The target is an RNA polymerase sigma-70 region 4 domain-containing protein from Acinetobacter.

Target sequence: MSRRSNQKVLDALTLIAEAQQELRRDMEEGFSKQNQKISSQSKQISALQEQCRELRDTAIMAEARSGESNKDIAERYNLSPGRVSQIKGKYS

Starting nanobody, numbered sequentially along its chain: EVQLVESGGGLVQAGGSLRLSCVASGITVSASDLAWYRQPPGNERDWVATITAERIDYADSVKGRFTVSRDNAKNTLYLQMNSLEPEDTATYYCWDEDIHIWGQGTLVTVSS

The predicted pose of the binder on its target:
Amino acid sequence: MSRRSNQKVLDALTLIAEAQQELRRDMEEGFSKQNQKISSQSKQISALQEQCRELRDTAIMAEARSGESNKDIAERYNLSPGRVSQIKGKYS
Amino acid sequence: EVQLVESGGGLVQAGGSLRLSCVASGITVSASDLAWYRQPPGNERDWVATITAERIDYADSVKGRFTVSRDNAKNTLYLQMNSLEPEDTATYYCWDEDIHIWGQGTLVTVSS
């Protein structure tokens, strides 16, 4: 095998190694951006869940003040009567 | 996957005691709002007790006889039942207040 053929092989392997490094860096950057997006969406979901719980508890308090029983409220909101009692105590 | 598995049911004489267990997976018992329910034969499920971070509440029919507790190391919810009566005969279930899952239940039979 000639020196010129060996040098072409070495040049090709160098280009492949450089391309592999570039691909790895691009993949790592893409994963970092995706993780940041997932973290932001998780915070938004948690905030919405908290808002939904506050609205549920406000509605429960309104029904309790109108005279609805803990059992009827519990069935309507898919909670235990004990959980309804705890919510009423928290906001009374 | 979230699972709740009840155990510890059996046959016990009136006046006796029994401790039920609810082993959780996929959730953390100490951070969850959980309840015990029971279903007497041929009847609807009845609420027994609720445990949250704030407090524990009991149905009037079981107050003073039943106690709820947790073992965080075993990720387990307990129901200690004392002074059992024939009316306590039921399949006992644990329930998660937020994700609305039931266990398979454990049968308790109280004979007079």

All structures here are predicted, and every verdict on binding is computed from them rather than measured.

Problem: What happens when the nanobody's isoleucine 56 is changed to asparagine in CDR2, and histidine 100 to arginine in CDR3?

Solution: Computed binding goes down. In the starting design, Ile56 only grazes target Gln86, whereas His100 lies against target Asn78 and hydrogen-bonds to its backbone and side chain. The variant cannot be placed reliably. Position 100 has more to lose, but the two effects are not separated.

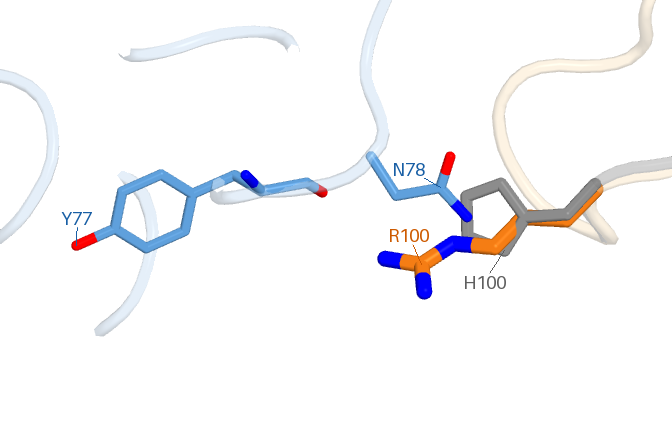
Histidine 100 to arginine, overlaid on the earlier pose, with the old side chain gray, the new one orange, and target Tyr77 and Asn78 blue. Each close-up shows one of several predicted models, with close polar atoms joined by dashes; the text follows the consensus of the predictions, so the two can differ.

Problem: How does the starting design respond to threonine 50 to tyrosine and aspartate 57 to asparagine, both in CDR2?

Solution: It is predicted to bind worse. Thr50 hydrogen-bonds to target Ser80 and rests against Gly82 and Arg83, while Asp57 hydrogen-bonds to target Gln86. No dependable pose emerges for the variant. A tyrosine ring may be too large for the space threonine occupies.

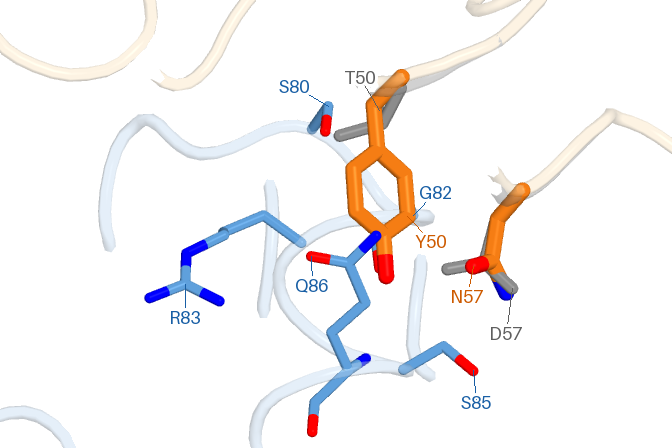
Threonine 50 to tyrosine and aspartate 57 to asparagine, overlaid near target Ser80, Gly82, Arg83 and Gln86.

Problem: What about aspartate 33 to leucine in CDR1, with arginine 55 to threonine in CDR2?

Solution: The pair is inferior by the score. Asp33 forms a salt bridge with target Arg83, and Arg55 hydrogen-bonds to target Ser85 and Gln86. The new contacts are uncertain, but leucine has no charge and threonine lacks arginine's reach, so either mutation could be responsible.

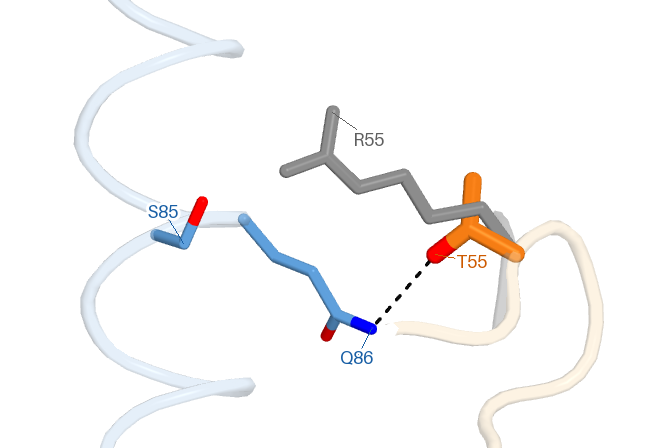
Arginine 55 to threonine beside target Ser85 and Gln86.

Problem: What does histidine 100 to threonine do on its own?

Solution: It brings a predicted loss against the starting design, and the binding mode becomes unclear. Threonine can form hydrogen bonds, but it is probably too short to reproduce those that histidine makes with target Asn78.

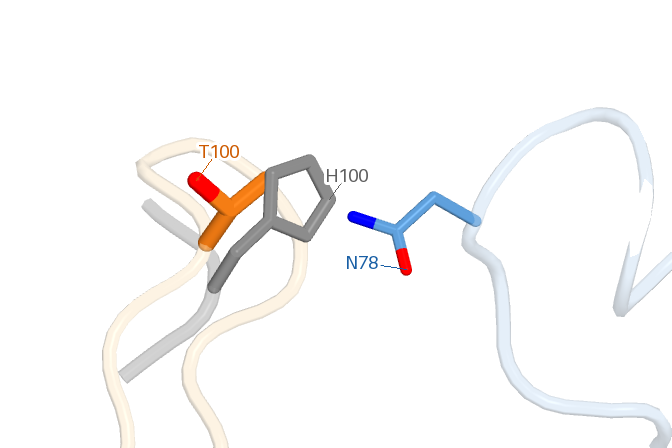
Histidine 100 to threonine next to target Asn78.

Problem: How do threonine 52 to phenylalanine in CDR2 and glutamate 97 to leucine in CDR3 fare together?

Solution: Computed binding falls. Thr52 hydrogen-bonds to target Gln86, Glu97 does so to target Ser80, and both lean on target Arg83. Neither hydrophobic replacement can make side-chain hydrogen bonds, a plausible cost on this polar surface, although the variant's placement is too uncertain to confirm it.

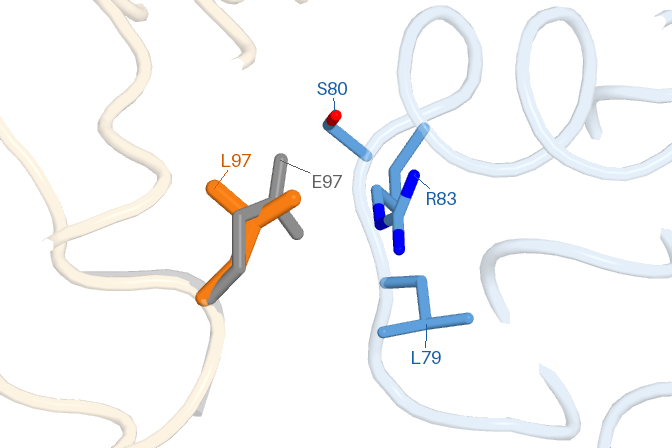
Glutamate 97 to leucine, overlaid near target Leu79, Ser80 and Arg83.

Problem: What follows from isoleucine 56 to leucine with aspartate 57 to proline?

Solution: This variant is predicted to bind worse than the start and has no convincing pose. Leucine is a mild change at a marginal contact. Proline is the likelier cause, since it cannot replace the hydrogen bond from Asp57 to target Gln86 and it constrains the backbone.

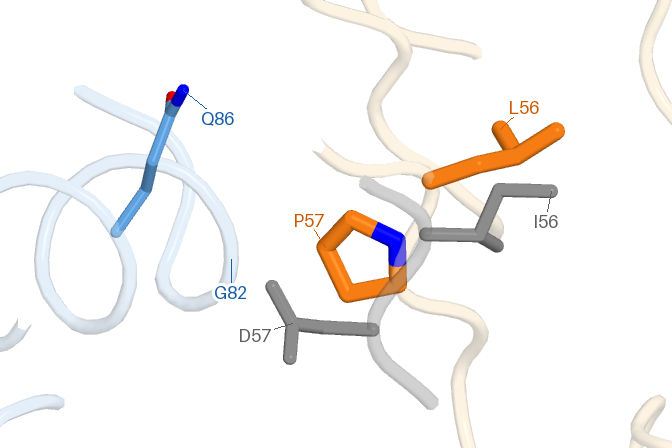
Isoleucine 56 to leucine and aspartate 57 to proline, with target Gly82 and Gln86.

Problem: What is the effect of threonine 50 to leucine alone?

Solution: It is inferior by the score, so the starting design remains the current lead. Leucine removes the hydroxyl suited to bonding with target Ser80 and adds bulk beside Gly82 and Arg83. Without a trustworthy pose, lost polarity and crowding are both possible explanations.

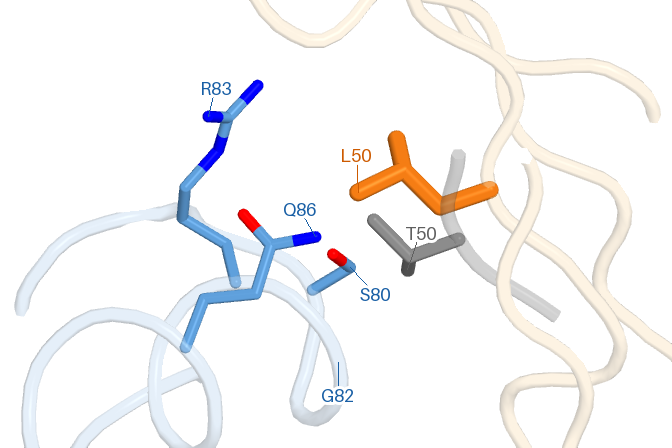
Threonine 50 to leucine among target Ser80, Gly82, Arg83 and Gln86.

Problem: In CDR3, what comes of aspartate 98 to isoleucine and isoleucine 99 to leucine?

Solution: Computed binding goes up, and both mutations enter the current lead. Neither old residue has a lasting contact with the target. Now Ile98 nestles against Cys52, Arg53 and Arg56 on a target helix, and Leu99 also meets Cys52. Cysteine and the carbon stems of arginines plausibly offer a good surface for hydrophobic side chains, though neither mutation is tested alone.

The nanobody also shifts. Its Ile27 touches target Gln49, and the backbones of Thr28 and Ala31 hydrogen-bond to target Gln49 and Arg53, respectively. In exchange, its Tyr37 leaves target Ser80, and its Trp47 and Thr50 leave target Gly82.

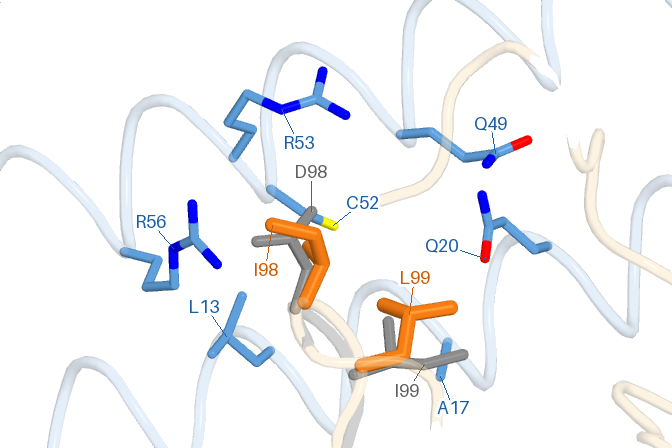
Aspartate 98 to isoleucine and isoleucine 99 to leucine, overlaid near target Gln49, Cys52, Arg53 and Arg56.

Problem: How does this lead take serine 32 to leucine in CDR1, together with threonine 50 to asparagine?

Solution: The predicted loss is large. In the current lead, Ser32 hydrogen-bonds to target Gln49 and Thr50 to target Ser80. The variant's contacts cannot be assigned with confidence. Every replacement tried at position 50 is larger than threonine, which suggests limited room, but Leu32 may contribute too.

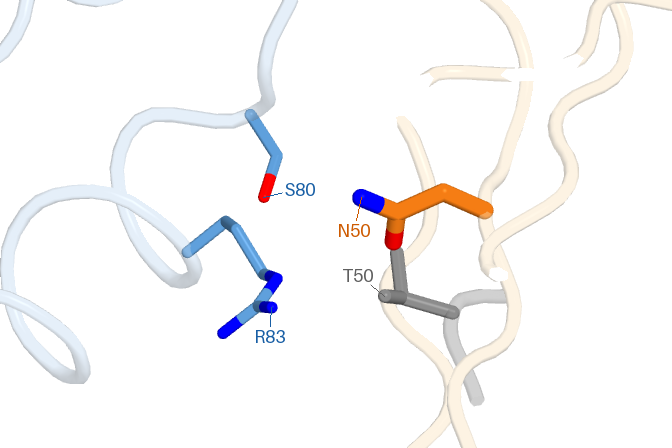
Threonine 50 to asparagine beside target Ser80 and Arg83.

Problem: What does threonine 28 to isoleucine do in CDR1?

Solution: It is superior by the score and joins the current lead. The backbone hydrogen bond to target Gln49 survives, and the new side chain settles against target Ser42 and Ile45. The predicted gain probably comes from this added nonpolar contact along the helix.

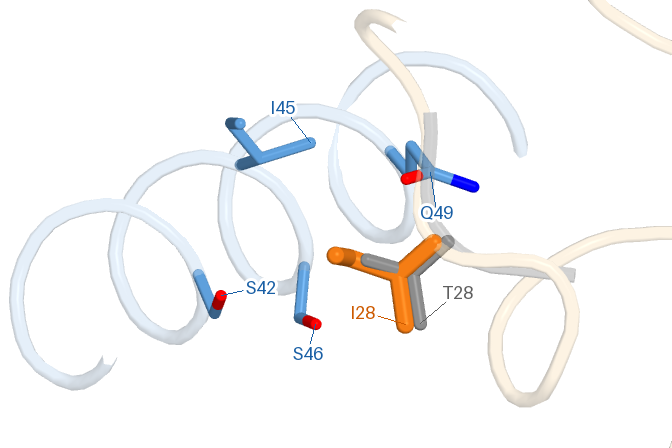
Threonine 28 to isoleucine with target Ser42, Ile45, Ser46 and Gln49.

Problem: And if the mutations are isoleucine 28 to arginine and serine 32 to asparagine?

Solution: The result is predicted to bind worse, and neither is kept. Arg28 retains the backbone bond to target Gln49 but gives up the packing against Ser42 and Ile45. Asn32 merely brushes target Gln49 and Arg53, without serine's hydrogen bond. Both losses may matter.

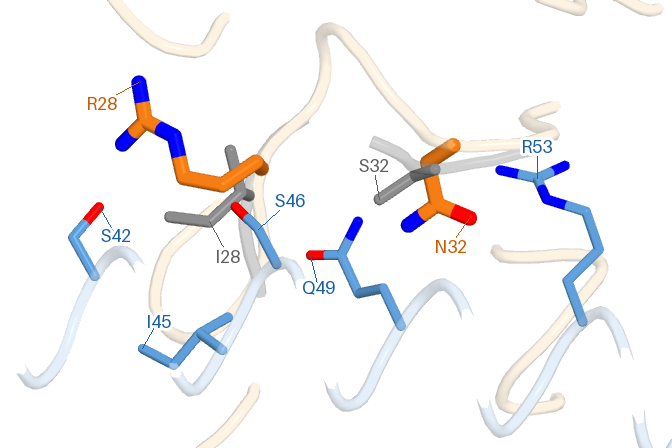
Isoleucine 28 to arginine and serine 32 to asparagine, near target Ser42, Ile45, Gln49 and Arg53.

Problem: What happens with aspartate 33 to serine plus glutamate 97 to tryptophan?

Solution: Computed binding drops sharply. In the current lead, Asp33 makes salt bridges with target Arg53, Arg56 and Arg83, and Glu97 with the latter two. The variant finds no reliable placement, probably because this positive cluster loses both of these negative partners. Tryptophan's bulk may add to the cost.

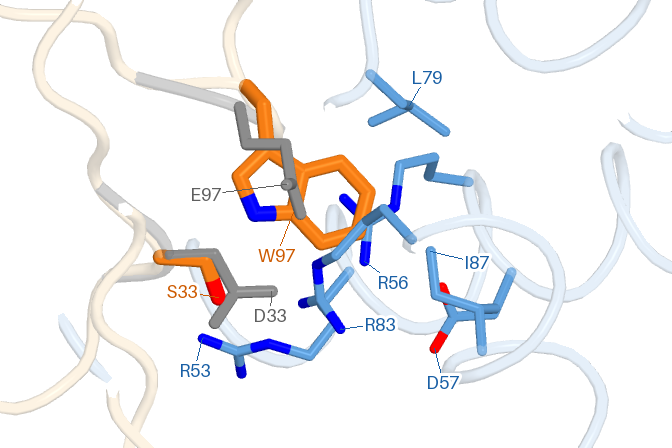
Aspartate 33 to serine and glutamate 97 to tryptophan, overlaid near target Arg53, Arg56, Leu79 and Arg83.

Problem: How does changing the nanobody's aspartate 57 to serine compare with the current lead?

Solution: Predicted binding is about level, and Asp57 stays. Serine also hydrogen-bonds to target Gln86, suggesting that this contact does not need a charge. Elsewhere, binder Glu54 gains a salt bridge with target Lys90, while Trp95 loses its bond to the backbone of target Asn78 and Leu99 parts from target Cys52. These changes may cancel out.

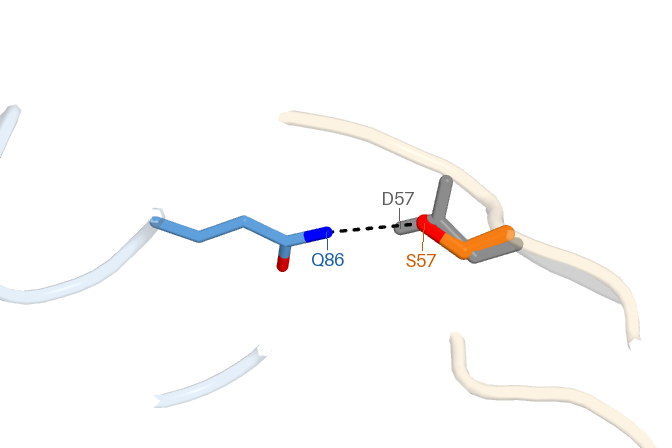
Aspartate 57 to serine next to target Gln86.

Problem: What results from glutamate 97 to tryptophan with histidine 100 to valine?

Solution: This pair is far inferior by the score, and its pose is unresolved. Tryptophan cannot form Glu97's salt bridges with target Arg56 and Arg83. Valine cannot replace the hydrogen bond that His100 now makes to the backbone of target Tyr77. Both trials containing Trp97 show large predicted losses, which casts suspicion on that mutation without isolating it.

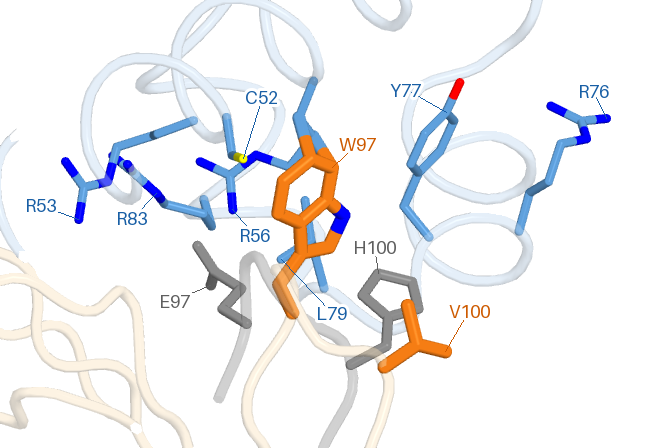
Glutamate 97 to tryptophan and histidine 100 to valine, with target Arg56, Tyr77, Leu79 and Arg83.

Problem: What results from alanine 31 to lysine in CDR1, with histidine 100 to methionine?

Solution: There is a predicted gain, and the current lead takes both. Lys31 keeps alanine's contact with target Ser46 and its backbone bonds to Gln49 and Arg53. Met100 loses histidine's hydrogen bond and hardly reaches target Tyr77, so the mutated residues' contacts do not explain the gain. Nearby, binder Ile28 picks up target Ser46 and Ile98 picks up target Gln49, while Ile27 and Ser32 let go of Gln49.

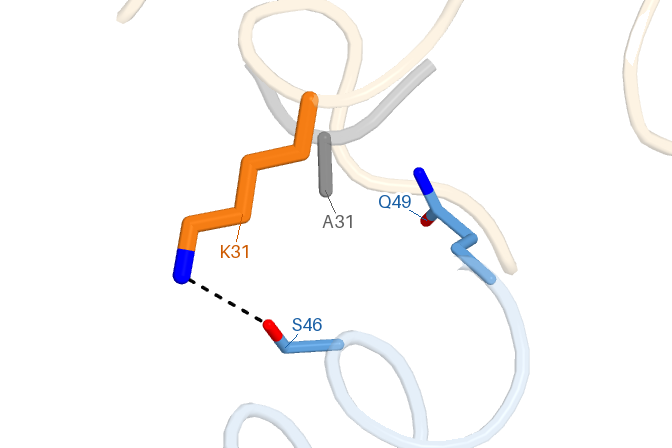
Alanine 31 to lysine beside target Ser46 and Gln49.

Problem: What is the effect of isoleucine 98 to glutamate?

Solution: The variant is predicted to bind far worse, so Ile98 stays. Isoleucine fits against target Gln49, Cys52 and Arg53, whereas glutamate yields no credible pose. Nearby arginines might seem to invite an acid, but this spot appears to favor nonpolar packing. That agrees with the original aspartate's lack of a stable contact.

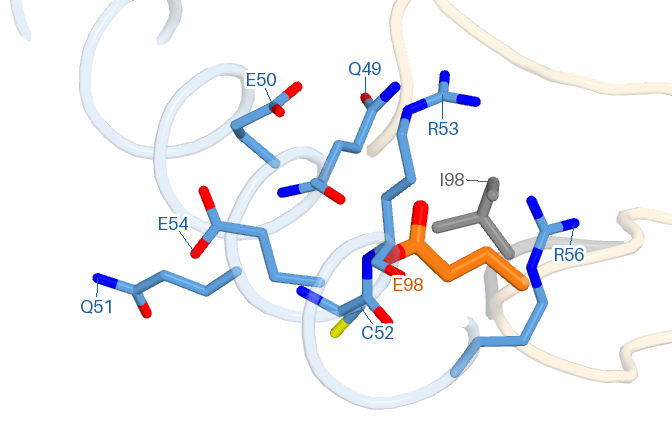
Isoleucine 98 to glutamate, overlaid near target Gln49, Cys52, Arg53 and Arg56.

The best design overall carries threonine 28 to isoleucine, alanine 31 to lysine, aspartate 98 to isoleucine, isoleucine 99 to leucine and histidine 100 to methionine. It is predicted to bind far better than the start, with moderate confidence in the modelled interface.

Final sequence: EVQLVESGGGLVQAGGSLRLSCVASGIIVSKSDLAWYRQPPGNERDWVATITAERIDYADSVKGRFTVSRDNAKNTLYLQMNSLEPEDTATYYCWDEILMIWGQGTLVTVSS

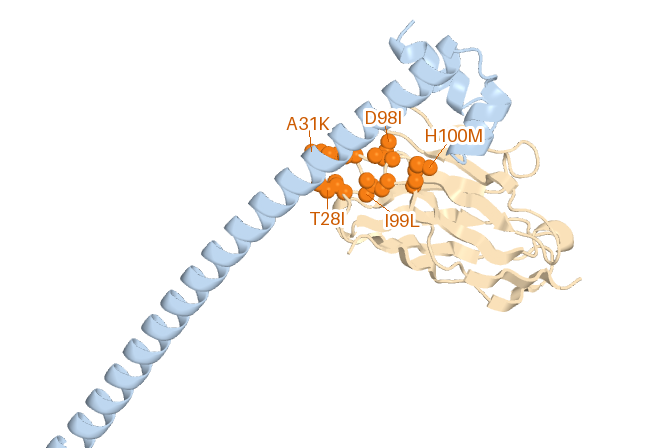
The whole final complex, with the target pale blue, the nanobody pale orange and the side chains that differ from the start as orange spheres.

The predictions favor a binder that pairs acids with the target's arginine cluster and lays hydrophobic side chains along the adjoining helix. Binder Asp33 and Glu97 supply the charge for target Arg53, Arg56 and Arg83. Binder Ile28 covers target Ile45 and Ser46, Ile98 and Leu99 gather around target Cys52, and the backbone at positions 28 and 31 hydrogen-bonds to the same helix. The framework aromatics Tyr37, Trp47 and Trp102, with Trp95 of CDR3, meet the target loop from Asn78 to Pro81, though no trial tests them. At position 57, either aspartate or serine serves as a partner for target Gln86.

The predictions argue against removing the acids at 33 and 97, placing an acid at 98 or enlarging Thr50. More tentatively, since these mutations come in pairs, they disfavor arginine at 28, larger residues at 32 and proline at 57. Position 100 seems to depend on context: threonine lowers computed binding in the starting pose, while methionine is accepted in the shifted pose alongside Lys31.